# Shaping a minibinder against a Bacteroidota YfiR family protein

Target, a YfiR family protein from Bacteroidota: MLMYTLFKSMNNGRGILSACLMSLALLLSLGSRAQDKNYTVYANIIYRFTKYVDWPGSKKTGDFVIGIVGDSPLYDDLKSFIVNKTVGNQKIVVSKMSTSANAYPCQLLFITEQESGSVKRIAQLTAGEPILIVSESGGMAHRGACINFTTVEEHLKLEINKSNIDQRNLRVASELLELATIIK

Starting minibinder, 72 residues: MSPAEALREFVAKNPERFKRLAKKMGISPSELQILLYFSFADIDDDDDGDVVERFERAFEKLVEQADEAERR

Structure prediction before any mutation:
């Protein structure tokens, strides 16, 4: 009776607080997903870019780093997707990067829609570096992105600016170009 | 026939199978079309079979992956 009462009180306080925090975290996670974007699919497609784009030898040592600028569910979806996957002999590392960084040490840099205002500046800062810049906001392939995810009438589309890729000493296979709208 | 043309033909001949897989995976048809294209490209190198048969195998691989994910 006394032991039961103390045990019940301890469980009630801890259990209720823990359950509320987990429920709130789940709701916040669901509410943070961008509408009309399936980041599980984005993660799969981004991994496929690593198979159809060729980096120079200077980027084939150490880890293959995928940088993400801005907050996005893509971070967790990419980390889950790339478990036990490599690019050639390189381990894949997903890293959060600041929009205000002075350098972007990575092979692929994903810039979220919320940070799309930084695409042009980051593209200029990294000009000529063999970094595949990927964006998810319309018009960004004209502003320095290499590949842009867009949705047209509920259809996922890829936009590719081959000139931006070539200027970064990257090569893109025709198989990837066939899926995309080519941006000049 | 190009891979892109073969993909369009496969989808046109298999509309209900395609829609069912997309719904099962929780993705749009356009998303599945892109994923199917990449699955086909992965099989292409050593397969001298018909392009349509290669898409069939790529499609069934996605079905197996979706079934495995449901069991988890």
């Amino acid at each position: 009776m006394l032991m039961y009462t103390l045990f019940k009180s301890m469980n009630n306080g801890r259990g209720i607080l823990s359950a509320c925090l987990m429920s709130l975290a789940l709701l916040l996670s669901l509410g943070s997903r961008a509408q009309d974007k399936n980041y599980t699919v984005y993660a799969n497609i981004i991994y496929r870019f690593t198979k159809y784009v060729d980096w120079p030898g200077s980027k084939k040592t150490g880890d293959f780093v995928i940088g993400i600028v801005g907050d996005s569910p893509l971070y967790d979806d990419l980390k889950s997707f790339i478990v036990n996957k490599t690019v050639g002999n390189q381990k894949i590392v997903v890293s959060k990067m600041s929009t205000s960084a002075n350098a972007y040490p990575c092979q692929l840099l994903f810039i979220t829609e919320q940070e799309s205002g930084s695409v042009k500046r980051i593209a200029q800062l990294t000009a000529g570096e063999p970094i595949l810049i990927v964006s998810e906001s319309g018009g960004m392939a004209h502003r320095g992105a290499c590949i842009n995810f867009t949705t047209v009438e509920e259809h996922l589309k890829l936009e590719i600016n081959k000139s931006n890729i070539d200027q970064r000493n990257l090569r893109v296979a025709s198989e990837l170009l066939e899926l995309a709208t080519i941006i000049k | 026939m190009s891979p892109a043309e073969a993909l369009r033909e496969f989808v046109a001949k298999n509309p209900e199978r395609f829609k069912r897989l997309a719904k099962k995976m929780g993705i749009s048809p356009s998303e599945l079309q892109i994923l199917l294209y990449f699955s086909f490209a992965d099989i292409d190198d050593d397969d001298d079979g018909d392009v349509v048969e290669r898409f069939e195998r790529a499609f069934e691989k996605l079905v197996e992956q979706a079934d495995e994910a449901e069991r988890r």

The site combined the target's hydrophobic Val41, Ile45, Leu156, Leu176 and Leu179 with aromatic Tyr52, basic Arg48 and Lys51, and acidic Glu175 and Glu178. The binder laid its third helix across this surface. Nothing was tested at the bench, so all structures and effects on binding are computed predictions.

## Helix 3 and its surroundings

Round 1 combined E31D, I34Q and L35E, and the predicted interface was far less stable than the starting one. The binder's Glu31 had rested against target Val41 and Leu156, its Ile34 against Ile45 and Leu156, and its Leu35 against Asn44. The mutant could not be placed reliably. Shorter or more polar side chains probably suited this largely greasy patch poorly, and the start remained the working design.

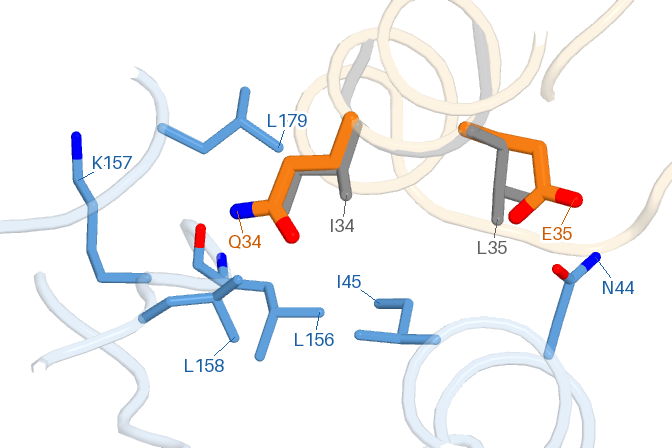
I34Q and L35E laid onto the earlier pose near target Asn44, Ile45 and Leu156, with old side chains gray, new ones orange and target residues blue. Throughout, dashed lines are the polar contacts of just the one model drawn; some don't hold up in repeat predictions, and the text doesn't count them.

Round 2 tried P3K, Y37F and S39N, and modelled binding held about level. The binder's Tyr37 had leaned on target Glu175 and Leu179 and hydrogen-bonded to the Glu175 backbone. In a shifted pose, Phe37 lost that bond, kept the packing and reached target Tyr52. The new Lys3 formed a salt bridge with target Glu175 and a hydrogen bond to Tyr52, while binder position 39 made no lasting contact either way. Gains and losses may have cancelled, and the mutations were not kept.

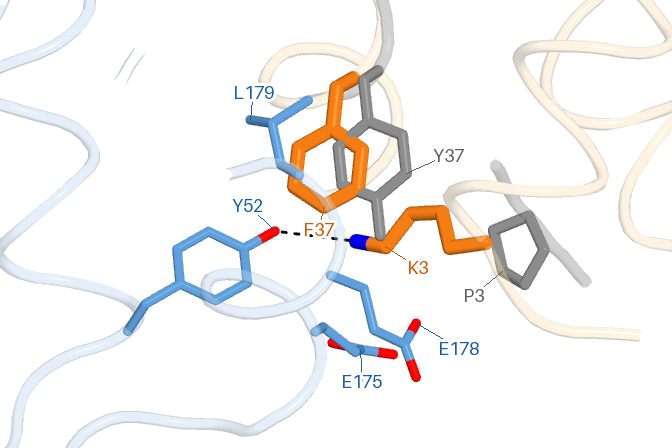
Y37F and P3K with target Tyr52, Glu175, Glu178 and Leu179.

With S30T, E31R and D42L in round 3, the binder was expected to bind far less avidly than the working design. Its Ser30 had sat against target His155 and hydrogen-bonded to the Leu156 backbone, while its Asp42 had paired with Arg48. No dependable pose emerged. Leucine cannot form that salt bridge, though branching at 30 or charge reversal at 31 could also have hurt.

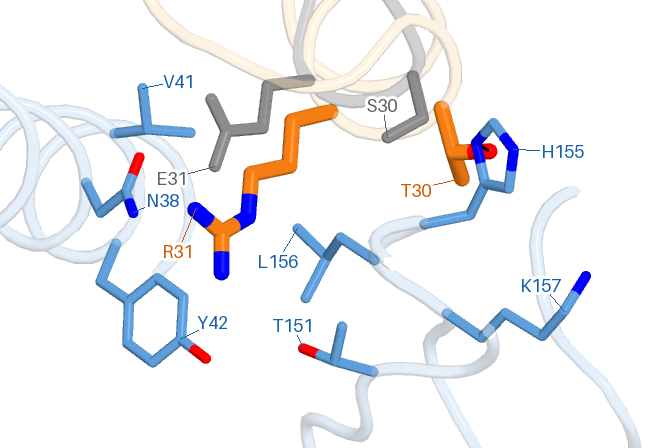
E31R and S30T near target Val41, His155 and Leu156.

After I27F, I34L and Y37L in round 4, the computed interface was far less stable, with no trustworthy placement. The binder's loop residue Ile27 had only grazed target Asn38 and Val41. All the replacements were hydrophobic, so greasiness alone seemed insufficient. Extra bulk at 27, altered shape at 34 and loss of the ring and hydroxyl at 37 were all possible causes.

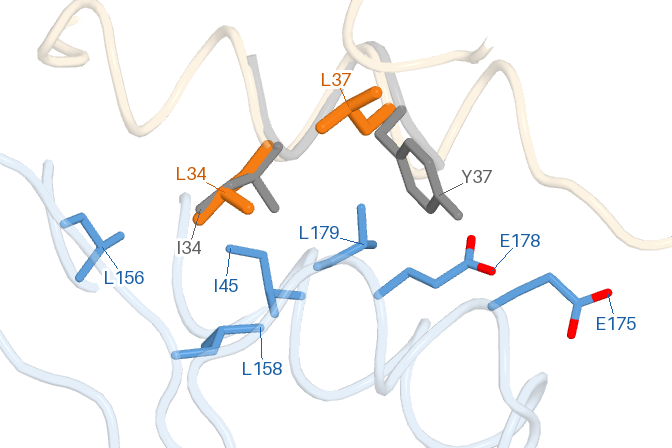
I34L and Y37L near target Ile45, Leu156, Glu175 and Leu179.

Round 5 made F38W alone, and predicted binding worsened sharply. The binder's Phe38 had nestled among target Ile45, Arg48, Tyr52, Leu176 and Leu179, and tryptophan left the binder without a convincing pose. The likely reading is that a pocket suited to a phenyl ring could not take the larger indole.

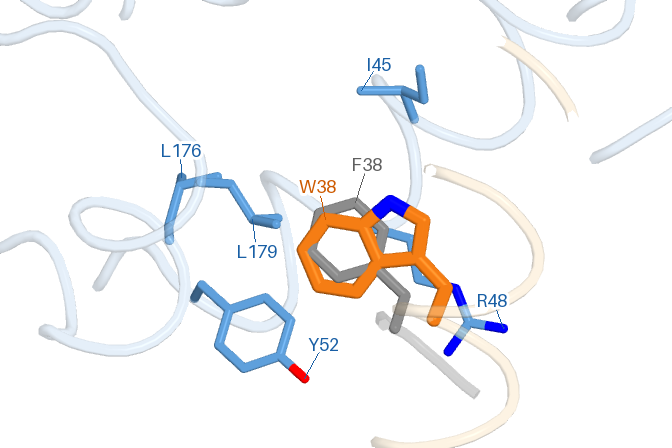
F38W among target Ile45, Arg48, Tyr52, Leu176 and Leu179.

Carrying S30V, Y37K and F38M, the round 6 binder was predicted to bind far less avidly, and its position on the target was uncertain. Valine removed the hydroxyl at 30, while flexible chains replaced both rings that had covered target Leu179. Any of these losses could have mattered.

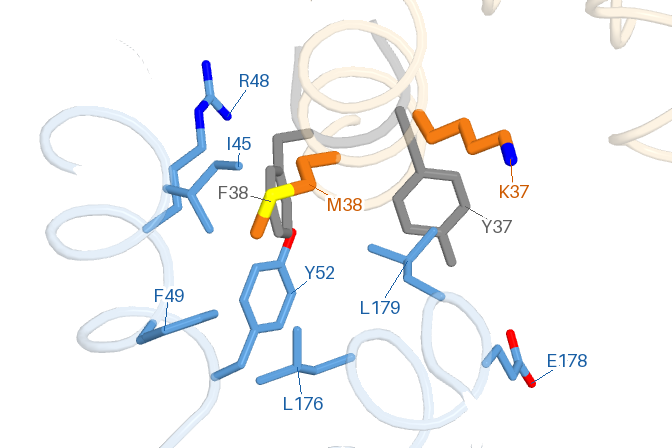
F38M and Y37K near target Ile45, Arg48, Tyr52 and Leu179.

## Helix 1 and the flanks of the site

Round 7 introduced A4V in helix 1, and the modelled interface was more stable. The binder's Ala4 had scarcely reached target Glu178, whereas valine packed against it. The added methyl groups probably covered the glutamate's hydrocarbon stem, since even charged residues offer some nonpolar surface. This became the working design.

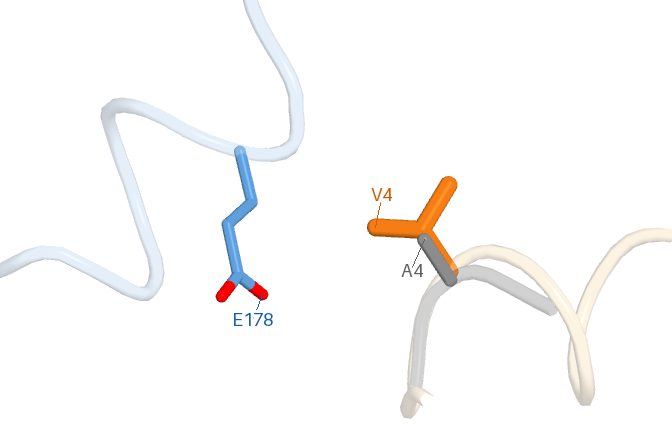
A4V beside target Glu178.

Round 8 brought G26L, L35Y and Y37H, and computed binding fell steeply. The binder's Gly26 had brushed target Asn38, and its Leu35 had lain against Asn44. With no reliable pose to inspect, I could only suspect a restricted loop, crowding at 35, or a histidine too short to replace the tyrosine's hydrogen bond.

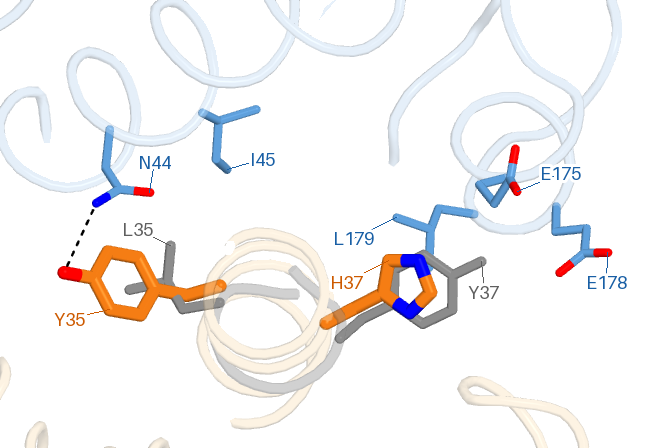
Y37H and L35Y near target Asn44, Glu175 and Leu179.

With D42E in round 9, the binder was expected to bind about as avidly as the working design. Its longer Glu42 kept the salt bridge to target Arg48 and added one to Lys51. Charge pairs must compete with water, which may explain why the addition brought no clear gain. Asp42 stayed in the working design.

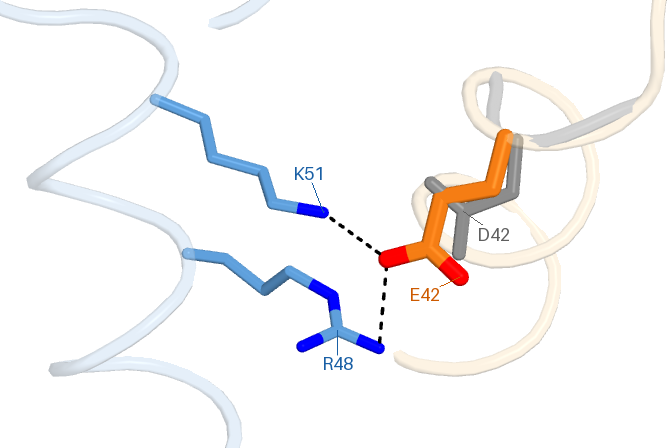
D42E with target Arg48 and Lys51, the old binder laid onto the new pose.

After I27S, L35Q and Y37R in round 10, the predicted interface was much less stable. The binder's Ile27 had by now settled against target Val41, which serine hardly touched. Its Arg37 still met target Leu179 but lost hold of Glu175, and its Val4 came away from Glu178. New hydrogen bonds, from binder Gln35 to target Asn44 and binder Glu31 to target Asn38, apparently could not compensate.

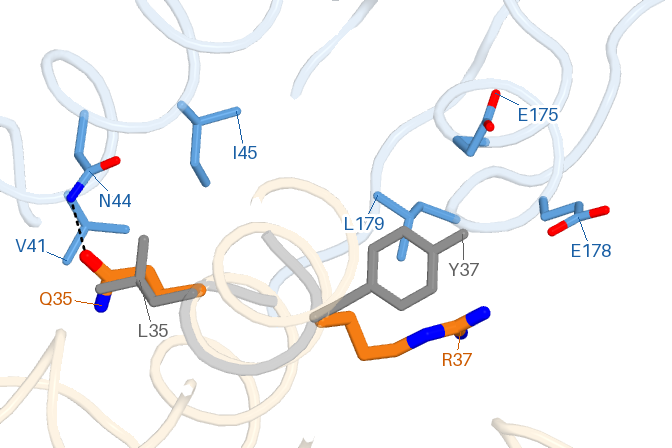
Y37R and L35Q near target Val41, Asn44, Glu175 and Leu179.

Round 11 isolated E31Q, and modelled binding worsened. The binder's Gln31 lay against target Val41 and Leu156 just as glutamate had, so the contacts did not explain the drop. Since the side chains are similar in size, the negative charge may have contributed.

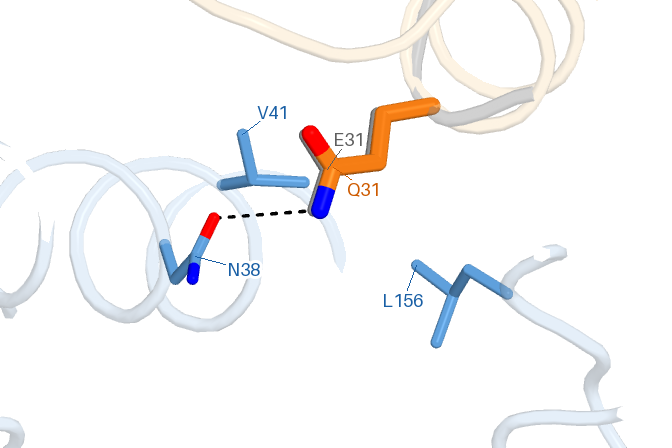
E31Q with target Asn38, Val41 and Leu156.

The round 12 binder, with S30A, Y37R and A41R, was predicted to bind far less avidly and found no settled pose. It lacked the Ser30 and Tyr37 hydroxyls suited to bonding with the target backbone. Its Ala41 had only skimmed target Tyr52, and an arginine there may also have been unwelcome near the target's basic residues.

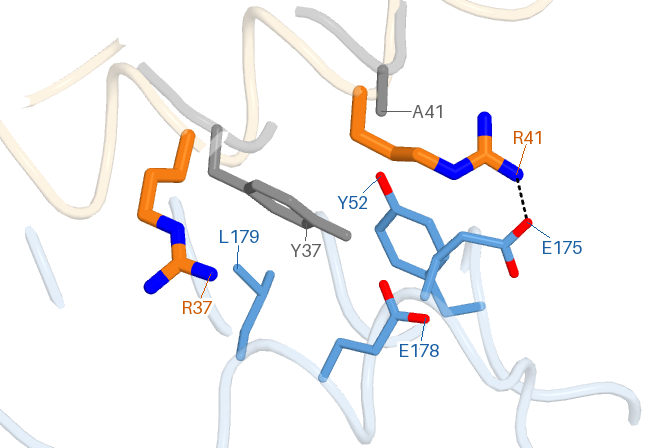
Y37R and A41R near target Tyr52, Glu175, Glu178 and Leu179.

## The N-terminus, the loop and the Tyr52 edge

Round 13 combined S2T, P3N and D42E, and the computed interface was more stable. The binder's Ser2 had made no lasting contact, while Thr2 lightly touched target Glu178, as did both proline and asparagine at 3. Its Glu42 packed against target Arg48 as well as pairing with its charge. Because D42E alone had been neutral, the N-terminal mutations probably contributed, by themselves or together with it. All three were carried forward.

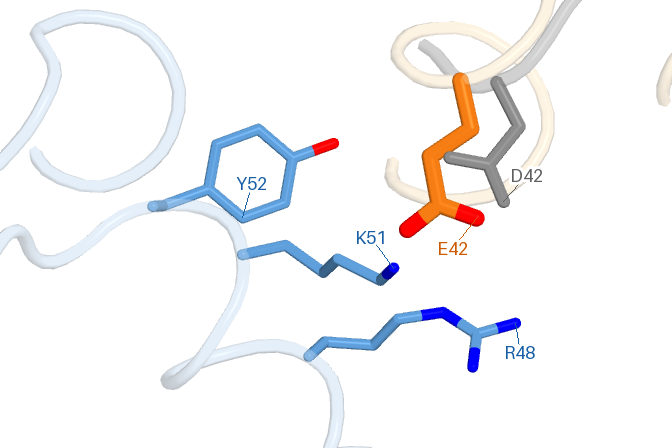
D42E with target Arg48, Lys51 and Tyr52.

Round 14 added N3L, I27V and A41L, and predicted binding improved. The binder's Leu41 lay against target Tyr52 and Glu175, plausibly filling space that alanine had left open, and its Val27 preserved the contact with target Val41. Its Leu3 hydrogen-bonded to target Glu178 through the main chain, which said little about the leucine side chain itself.

Elsewhere, binder Thr2 gained a hydrogen bond to target Glu178, while binder Tyr37 lost one it had been making to that residue. The binder's Gly26 backbone bonded to target Asn38, and its Ile34 reached Leu179. No mutation could be credited separately, and the set entered the working design.

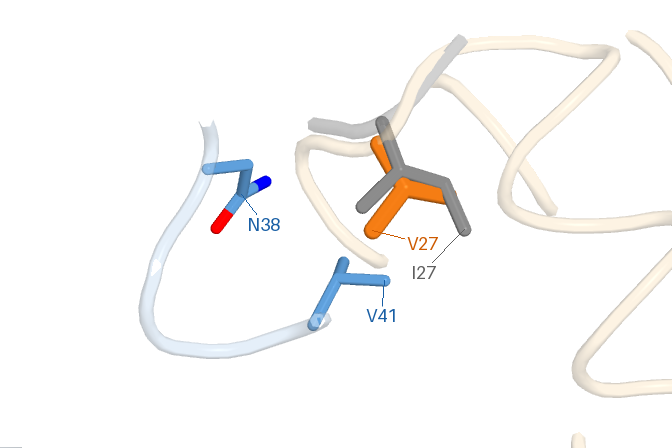
I27V beside target Asn38 and Val41.

With T2Y, Y37A and L41V in round 15, the binder was expected to bind far less avidly. Its residues 2 to 4 lost contacts with target Glu178, and its Ala37 gave up Glu175 and scarcely reached Leu179. Valine at binder position 41 kept the leucine's partners, so suspicion fell more on the other two mutations. New contacts from binder Phe38 to target Leu158 and binder Glu42 to target Tyr52 did not make up the difference.

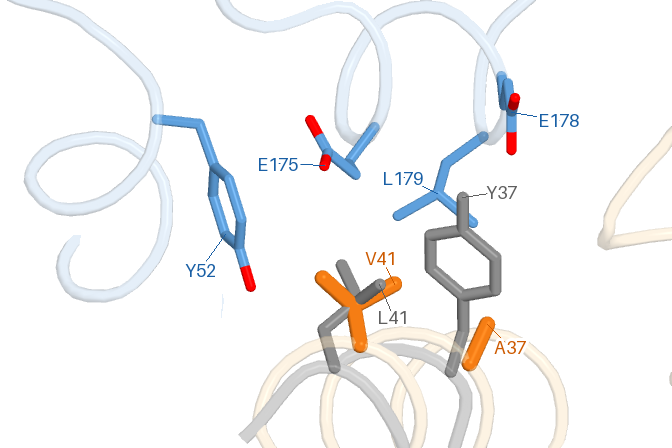
L41V and Y37A with target Tyr52, Glu175, Glu178 and Leu179.

## Helix 2 and the binding face of helix 3

After K23R in round 16, the modelled interface was about as stable as before. Neither side chain at this helix 2 position steadily engaged the target. The salt bridge from binder Glu42 to target Lys51, present in the working design, disappeared, again suggesting that it mattered little. The mutation was not kept.

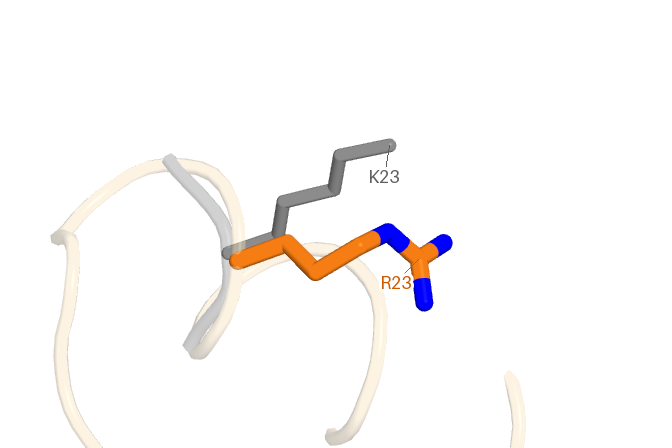
K23R on the binder, with no target residue near enough to draw.

Round 17 tested E31G, and computed binding worsened. Glycine gave up most of the contact with target Val41 and Leu156, although binder Ser30 gained packing against Leu156. Lost surface and glycine's poor helix propensity could both have counted, but like E31Q, this mutation also removed the charge.

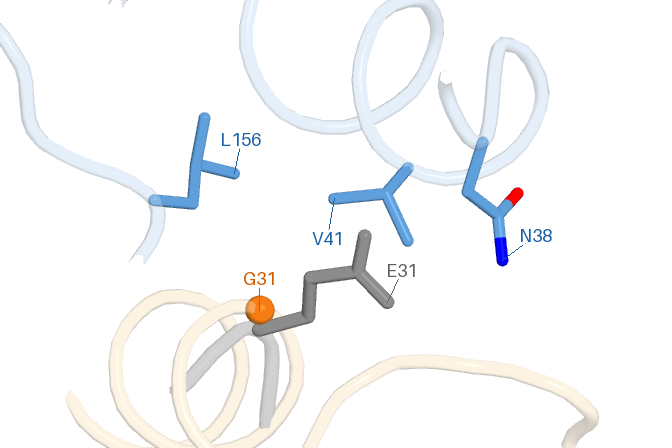
E31G with target Asn38, Val41 and Leu156.

With F38T in round 18, the binder was predicted to bind far less avidly than the working design. Its Thr38 still met target Arg48 and Tyr52 and made a backbone hydrogen bond to the latter, but lost Ile45, Leu176 and Leu179. The pose moved, bringing binder Leu35 onto target Val41, while binder Thr2 and Leu3 lost their bonds to Glu178 and binder Ile34 left Leu179. Threonine apparently underfilled the pocket that tryptophan may have overfilled.

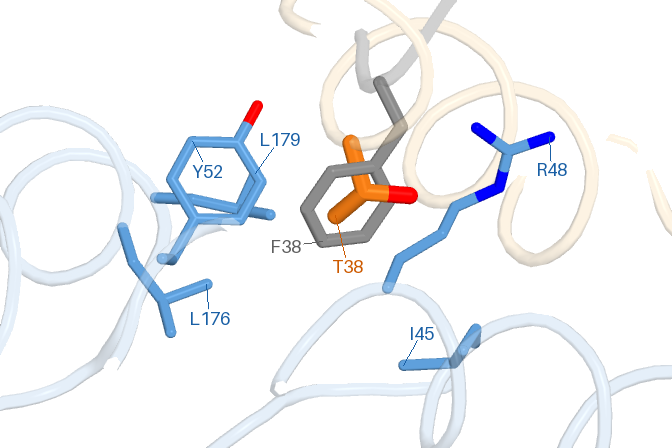
F38T among target Ile45, Arg48, Tyr52, Leu176 and Leu179.

## The interface as a whole

The best design came from round 14 and was predicted to bind far better than the start, with a confidently modelled interface. Relative to the starting binder, it carried S2T, P3L, A4V, I27V, A41L and D42E.

Final sequence: MTLVEALREFVAKNPERFKRLAKKMGVSPSELQILLYFSFLEIDDDDDGDVVERFERAFEKLVEQADEAERR

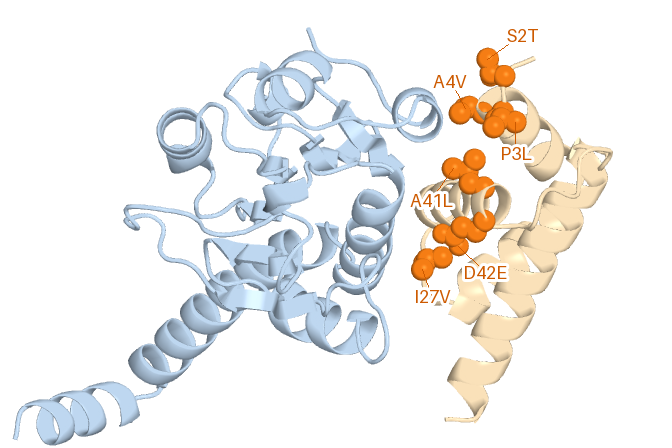
The final complex, with the target pale blue, the binder pale orange and side chains that differ from the start as orange spheres.

The predictions favored a helix that set Phe38 into the target pocket lined by Ile45, Tyr52, Leu176 and Leu179, with aliphatic Ile34 and Leu35 alongside. Glutamate was preferred at binder position 31, over target Val41 and Leu156, and either acid served at 42, opposite target Arg48. The binder's Ser30 and Tyr37 bonded to the target backbone, although positions 30, 34, 35 and 37 were only ever changed in combinations. At 37, phenylalanine was the only replacement seen in a variant that held level.

Around that core, the predictions favored valine at binder position 4 against target Glu178. As parts of combined changes, they also favored an N-terminus able to hydrogen-bond to that glutamate, a compact aliphatic residue at 27 against target Val41, and leucine at 41 against target Tyr52. They argued against resizing the binder's Phe38 or replacing its Glu31 and, less directly, against making its hydrophobic face polar, losing the six-membered ring at 37 or removing the acid at 42.